Edits to a nanobody against Anisakis simplex puromycin-sensitive aminopeptidase

Target sequence: MKDVKTLMSSWTKQMGFPLVSVQQTVDGNKRVLKLTQKRFIADGTADENNSVWQVPITASTSADPSVIKHRMLMKEREQEFVIEGVKPDEWLKVMM

Starting nanobody, numbered sequentially like the target: QVQLQESGGGLVQSGGSLRLSCAASRNIRILHEMGWYRQAPGNQRELVASIDNNGNTKYVDSVKGRFTISRDIAENTVYLQMNSLNPEDTAVYYCKGLERGISYSILYWGKGTQVTVSS

Predicted structure:
């Protein structure tokens, strides 16, 4: 069972918001998603609190673009997810 | 949520041996597969050896007979025994763990440990 309180408190109790970077690698019928997050700070100064959010990540493919096939929860500063069943010639759209 | 920490790397003469360790922060039984990868300068990271939760092992041809992967479930640790080392084995060695889920899997990587084999 998902801990809604922990998810919500990472957003309501931390100042600012995360910038999430996605690096996608094709591995046959698999996609490897490397996600990183850091606090958005317009002037580029360091995040004094080392902020980490619990970020919902969803994905759809060209096979069925209107359907969210994959729902993931990013809980770490860096995480890699492996999604199966995505052909090399299909696009994968990753959304926050 | 799994942290992996490698140790045991270093400088060794050709023909020597090293034993790498990868300690996991959680019970390694939740990891369907663990393994060792290596990356030499200018190359892509490549598989060296892997072990799954049934104990099945795989090795790249260049290390067969010289390297042995094993695990200690009680210590949450995976080992790579490296014998008969040669300069081609010089690389940063990374520990990998795979946590299988229902609709996706999570990959975990250690930060790496340098192995340098001098002639």
């Amino acid at each position: 069972m998902k801990d809604v309180k922990t998810l919500m408190s990472s957003w309501t109790k931390q100042m600012g918001f995360p910038l999430v970077s996605v690096q996608q690698t094709v591995d046959g019928n698999k996609r490897v998603l490397k996600l990183t997050q850091k606090r958005f700070i317009a002037d580029g100064t360091a995040d004094e609190n080392n902020s980490v959010w619990q970020v919902p990540i969803t994905a759809s493919t060209s096979a069925d673009p209107s359907v969210i096939k994959h729902r993931m929860l990013m809980k770490e500063r860096e995480q890699e997810f492996v999604i199966e069943g995505v052909k090399p010639d299909e696009w994968l759209k990753v959304m926050m | 949520q799994v942290q992996l920490q490698e140790s045991g790397g270093g400088l060794v003469q050709s023909g020597g041996s090293l034993r790498l360790s990868c300690a996991a922060s959680r019970n390694i039984r939740i990891l369907h597969e663990m393994g060792w990868y290596r990356q030499a300068p200018g190359n892509q990271r490549e598989l060296v050896a892997s072990i799954d939760n049934n104990g099945n092992t795989k090795y790249v041809d260049s290390v067969k007979g010289r390297f042995t992967i094993s695990r200690d479930i009680a210590e949450n640790t995976v080992y790579l025994q490296m014998n008969s080392l040669n300069p081609e084995d010089t690389a940063v060695y990374y520990c990998k763990g795979l946590e299988r889920g229902i609709s996706y899997s999570i990959l975990y990587w250690g930060k790496g440990t340098q192995v340098t084999v001098s002639s």

All structures and binding effects here were computed rather than measured, and may be mistaken.

The first candidate, S103T/Y104D/S105N in CDR3, was a poorer predicted binder than the starting design, which remained the current lead. Originally, S103 grazed target H70, Y104 packed against target M72 and F81, and S105 made a backbone hydrogen bond with target V82. The candidate could not be placed reliably, perhaps because aspartate put a charge against hydrophobic side chains.

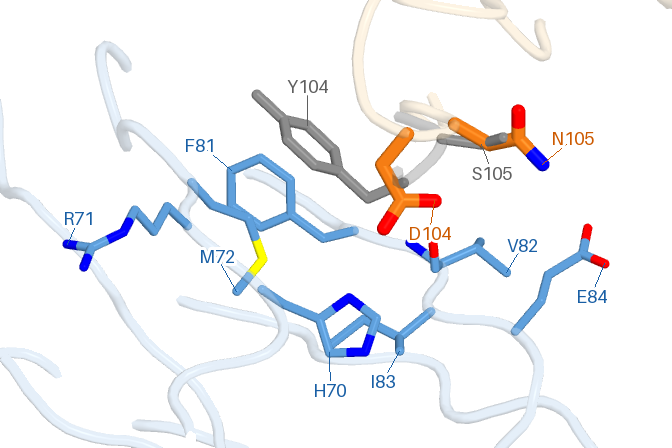
Y104D/S105N overlaid on the earlier pose near target M72, F81 and V82, with old side chains gray, new ones orange and target residues blue. Each close-up shows one of several predicted models, with close polar atoms joined by dashes; the description keeps to bonds found in a majority of the models.

Y104V/I106M/L107D also gave a poorer predicted binder. In the current lead, I106 lay against target F81, while L107 touched target V82 and paired its backbone with target E80. No dependable pose emerged. Valine may have covered less hydrophobic surface, and aspartate may have been repelled by E80.

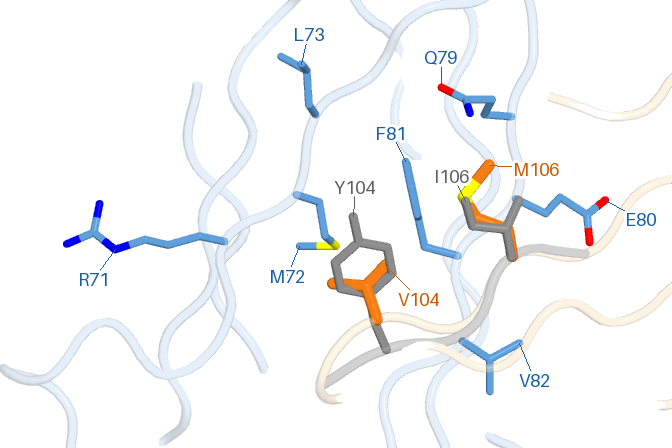
Y104V/I106M overlaid on the earlier pose near target M72 and F81.

With Y104F/S105F/I106V, the nanobody was again a poorer predicted binder, and its placement was uncertain. Phenylalanine preserved the ring at 104, so added bulk at 105 or reduced packing of 106 on target F81 seemed likelier causes.

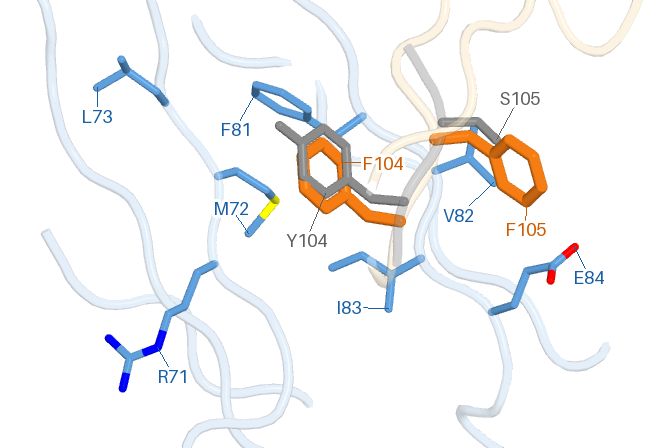
Y104F/S105F near target M72, F81 and V82.

S103T/Y104K/S105T made a poorer predicted binder with no settled position on the target. Lysine replaced the ring that had rested on target M72 and F81, although the two branched threonines could also have contributed.

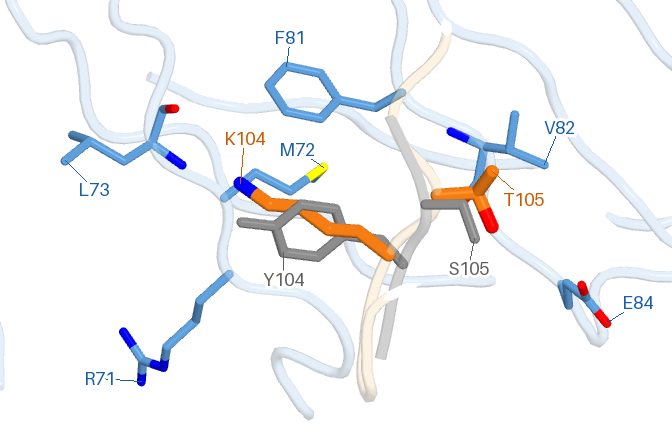
Y104K/S105T overlaid on the earlier pose near target M72, F81 and V82.

A poorer predicted binder likewise came from S103V/S105I/L107H. Y104 was retained, yet no reliable complex was modelled. Larger side chains at 103 and 105, or a more polar one at 107, may have disturbed the pairing with the target strand carrying E80 and V82.

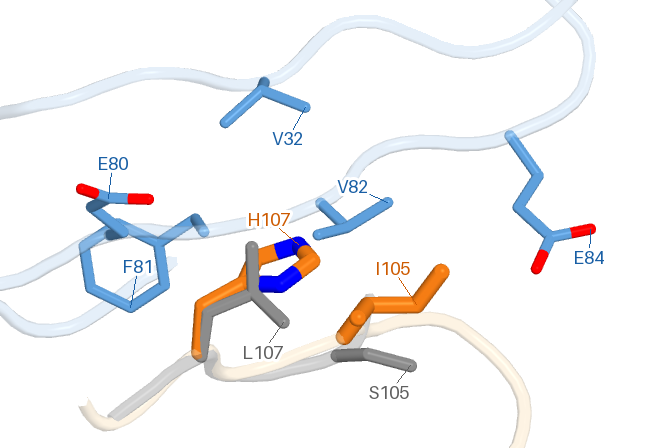
S105I/L107H overlaid on the earlier pose near target E80 and V82.

S103D/S105G/L107V was neither a better nor a poorer predicted binder, and was not adopted. G105 and V107 kept the backbone bonds to target V82 and E80, which need no particular side chain. V107 packed on both residues, and D103 gained a backbone hydrogen bond to target H70.

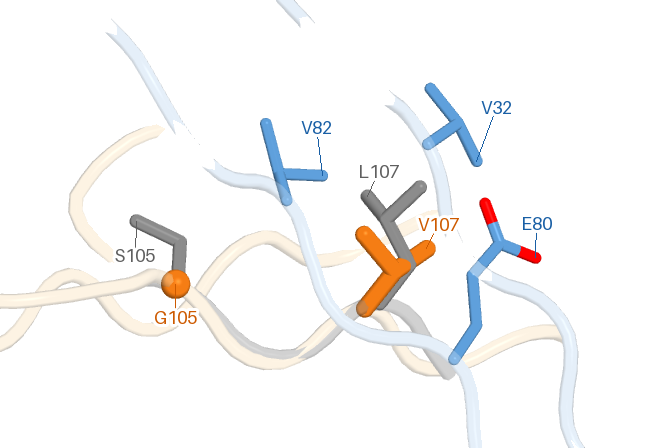
S105G/L107V near target V32, E80 and V82.

S103D alone yielded a poorer predicted binder. The light touch of S103 on target H70 gave way to an uncertain pose, suggesting that the other two edits in the previous candidate had offset a cost of aspartate.

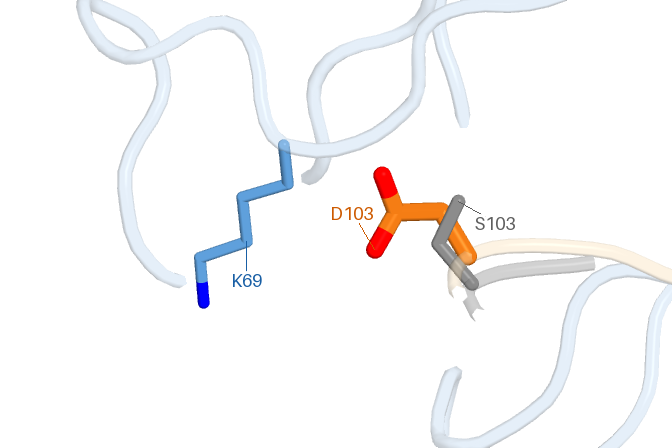
S103D near target K69.

S103R/Y104R/L107E was a poorer predicted binder and lacked a credible pose. It removed the ring from target M72 and F81, put arginine near target K69 and set glutamate beside target E80. Lost packing or repulsion between like charges could each have been responsible.

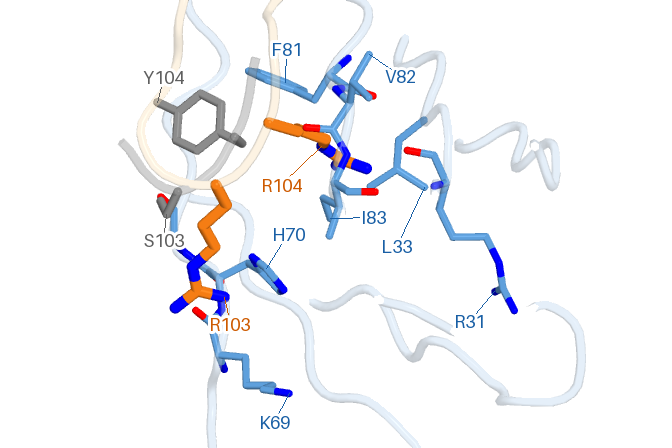
S103R/Y104R overlaid on the earlier pose near target K69, H70, R71 and F81.

R100K/Y104F/L107R produced a better predicted binder and became the current lead. F104 kept the packing on target M72 and F81 and also reached target I83. R107 preserved leucine's backbone bond and V82 contact, adding packing on target V32 and E80 and a salt bridge with E80. Binder S103 gained a hydrogen bond to target H70, while position 100 had no stable contact before or after. The charge pair and wider packing plausibly helped, but no edit was tested alone.

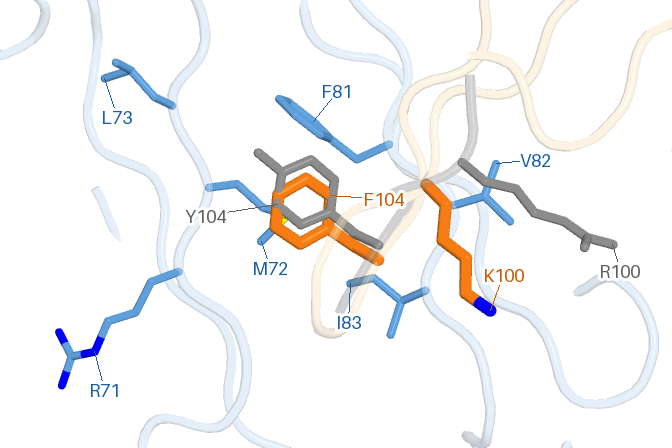
R100K/Y104F with target M72, F81 and I83.

Adding G101Y in CDR3 gave a better predicted binder, and the edit was carried forward. Neither residue touched the target consistently, and the hydrogen bond from binder S103 to target H70 was lost, so the contacts did not explain the gain. Replacing glycine may have stiffened the loop.

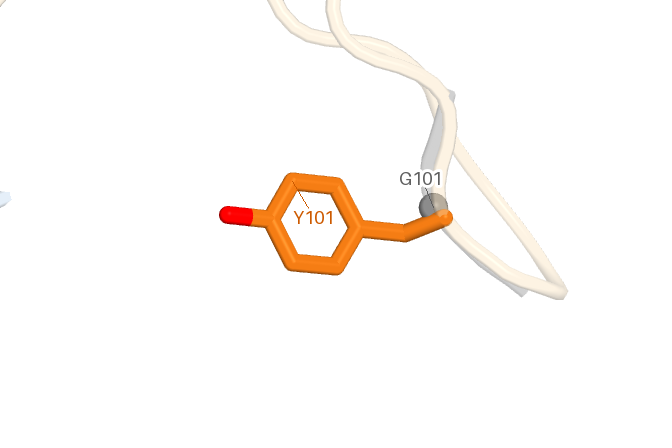
G101Y, with no target residue close enough to draw.

N53K/I102D, in CDR2 and CDR3 respectively, made a better predicted binder and took over as the current lead. Neither position held a target contact before or after, leaving the improvement unexplained.

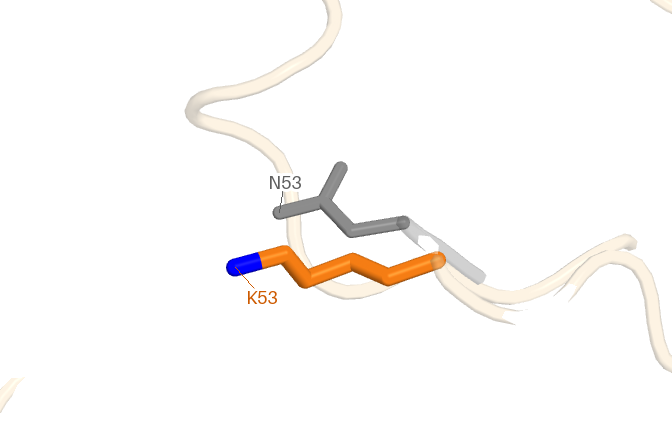
N53K, with no target residue in range.

S103Q/S105W/R107M was a far poorer predicted binder. In the current lead, S103 now hydrogen-bonded to the backbone of target K69, packed on target H70 and made a backbone hydrogen bond to it. The candidate had no trustworthy pose. Enlarging both serines may have crowded the interface, and methionine could not replace the salt bridge to target E80.

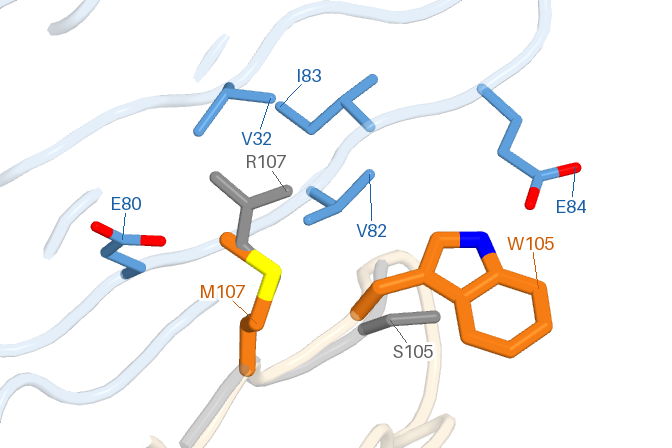
S105W/R107M overlaid on the earlier pose near target V32, E80 and V82.

L31P/H32D/E99L, two edits in CDR1 and one in CDR3, resulted in a better predicted binder and became the current lead. None of these positions engaged the target steadily in either design. However, binder Y108 gained a hydrogen bond and packing with target E76, on a loop, suggesting an indirect adjustment of CDR3.

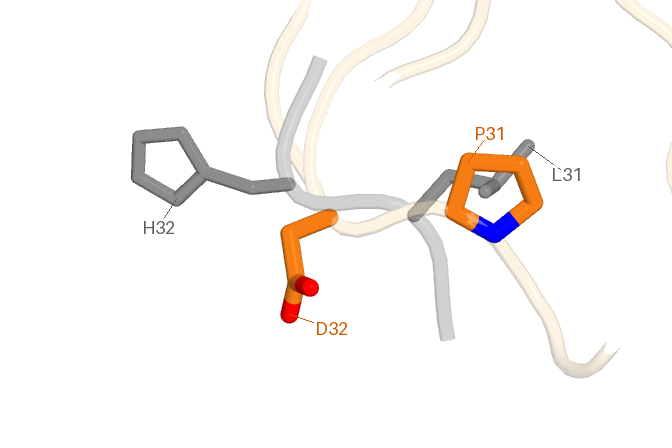
L31P/H32D, with no target residue near enough to show.

D102I/S103D/R107L turned the current lead into a far poorer predicted binder. Position 102 stayed out of contact. D103 kept the backbone bond to target H70 but lost the packing there and the bond to target K69. L107 retained backbone pairing and packing on target E80 and V82, but lost the salt bridge and the contact with target V32. Binder Y108 also stopped packing on target E76. The backbone bonds thus appeared insufficient without the surrounding side-chain contacts.

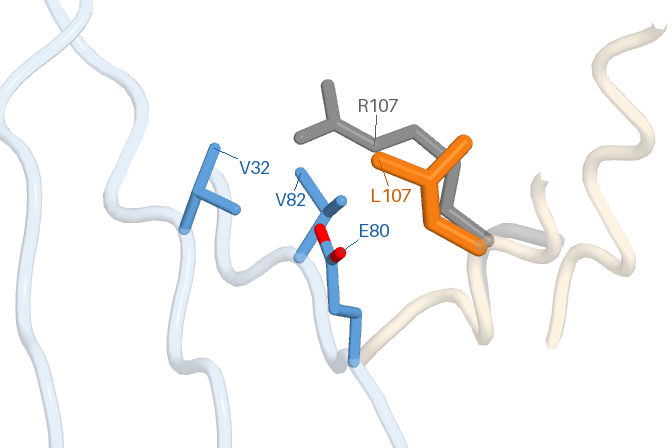
R107L with target V32, E80 and V82.

On its own, S105G gave a poorer predicted binder. The backbone bond to target V82 survived, but binder Y108 no longer packed on target E76. Glycine may have loosened the loop, a cost that the accompanying edits could have masked in S103D/S105G/L107V.

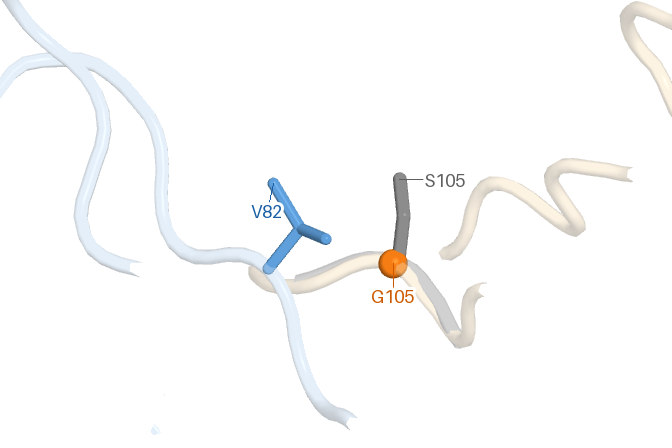
S105G beside target V82.

S105R/Y108F was a far poorer predicted binder, with no reliable placement. Phenylalanine lacked the hydroxyl that tyrosine could offer target E76, and arginine added bulk and charge where S105 had paired with target V82. Their effects could not be separated.

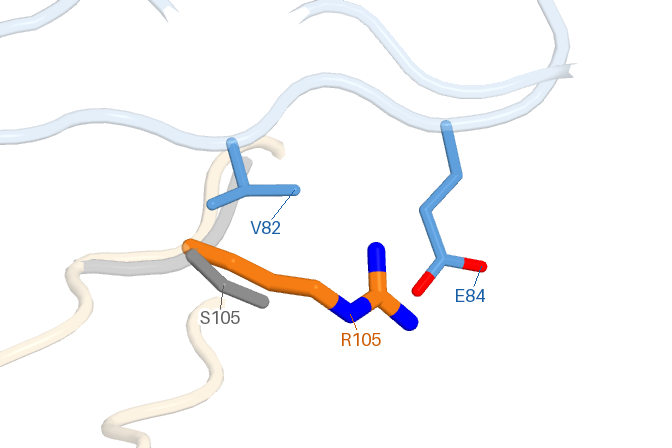
S105R overlaid on the earlier pose near target V82 and E84.

A far poorer predicted binder also resulted from S103M/R107F, whose pose was unresolved. The edits removed the hydroxyl suited to bonding with the backbone of target K69 and the charge that paired with target E80. Hydrophobic bulk apparently could not substitute for them.

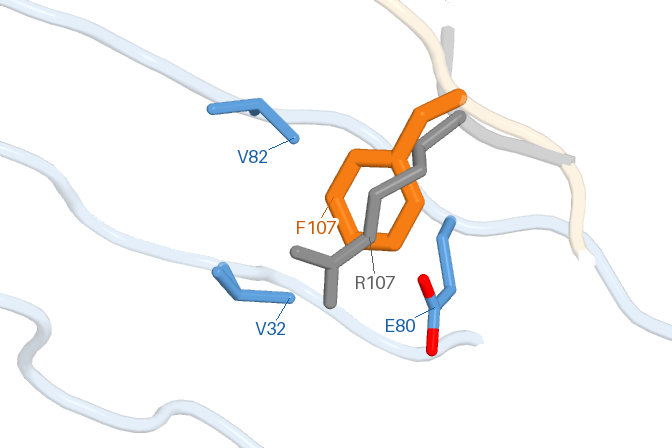
R107F overlaid on the earlier pose near target V32, E80 and V82.

The best design overall carried L31P/H32D/N53K/E99L/R100K/G101Y/I102D/Y104F/L107R. It was a far better predicted binder than the start, with a confidently modelled interface.

Final sequence: QVQLQESGGGLVQSGGSLRLSCAASRNIRIPDEMGWYRQAPGNQRELVASIDKNGNTKYVDSVKGRFTISRDIAENTVYLQMNSLNPEDTAVYYCKGLLKYDSFSIRYWGKGTQVTVSS

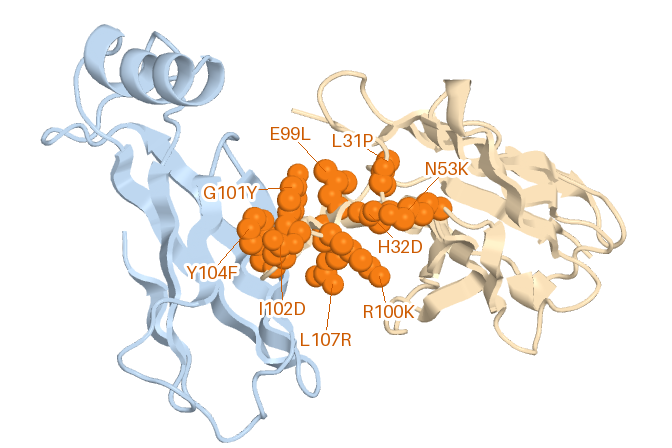
The final complex, with the target pale blue, the nanobody pale orange and side chains that differ from the start as orange spheres.

The predictions favored an interface carried by binder positions 103 to 108, with the backbones of 105 and 107 paired to target V82 and E80. They favored serine at 103 against target K69 and H70, an aromatic ring at 104 on target M72 and F81, and serine at 105. The preferred design also had hydrophobic isoleucine at 106 on target F81, arginine at 107 to pair with target E80 and pack on V32 and V82, and tyrosine at 108 beside target E76, which framework Q3 also touched. Edits outside the contact surface brought further predicted gains.

The predictions argued against aspartate at 103 and glycine at 105, each unfavorable alone. They also disfavored larger residues at 103 or 105, nonaromatic residues at 104, acidic residues at 107, and giving up R107 or Y108, although those edits were only tested in combination.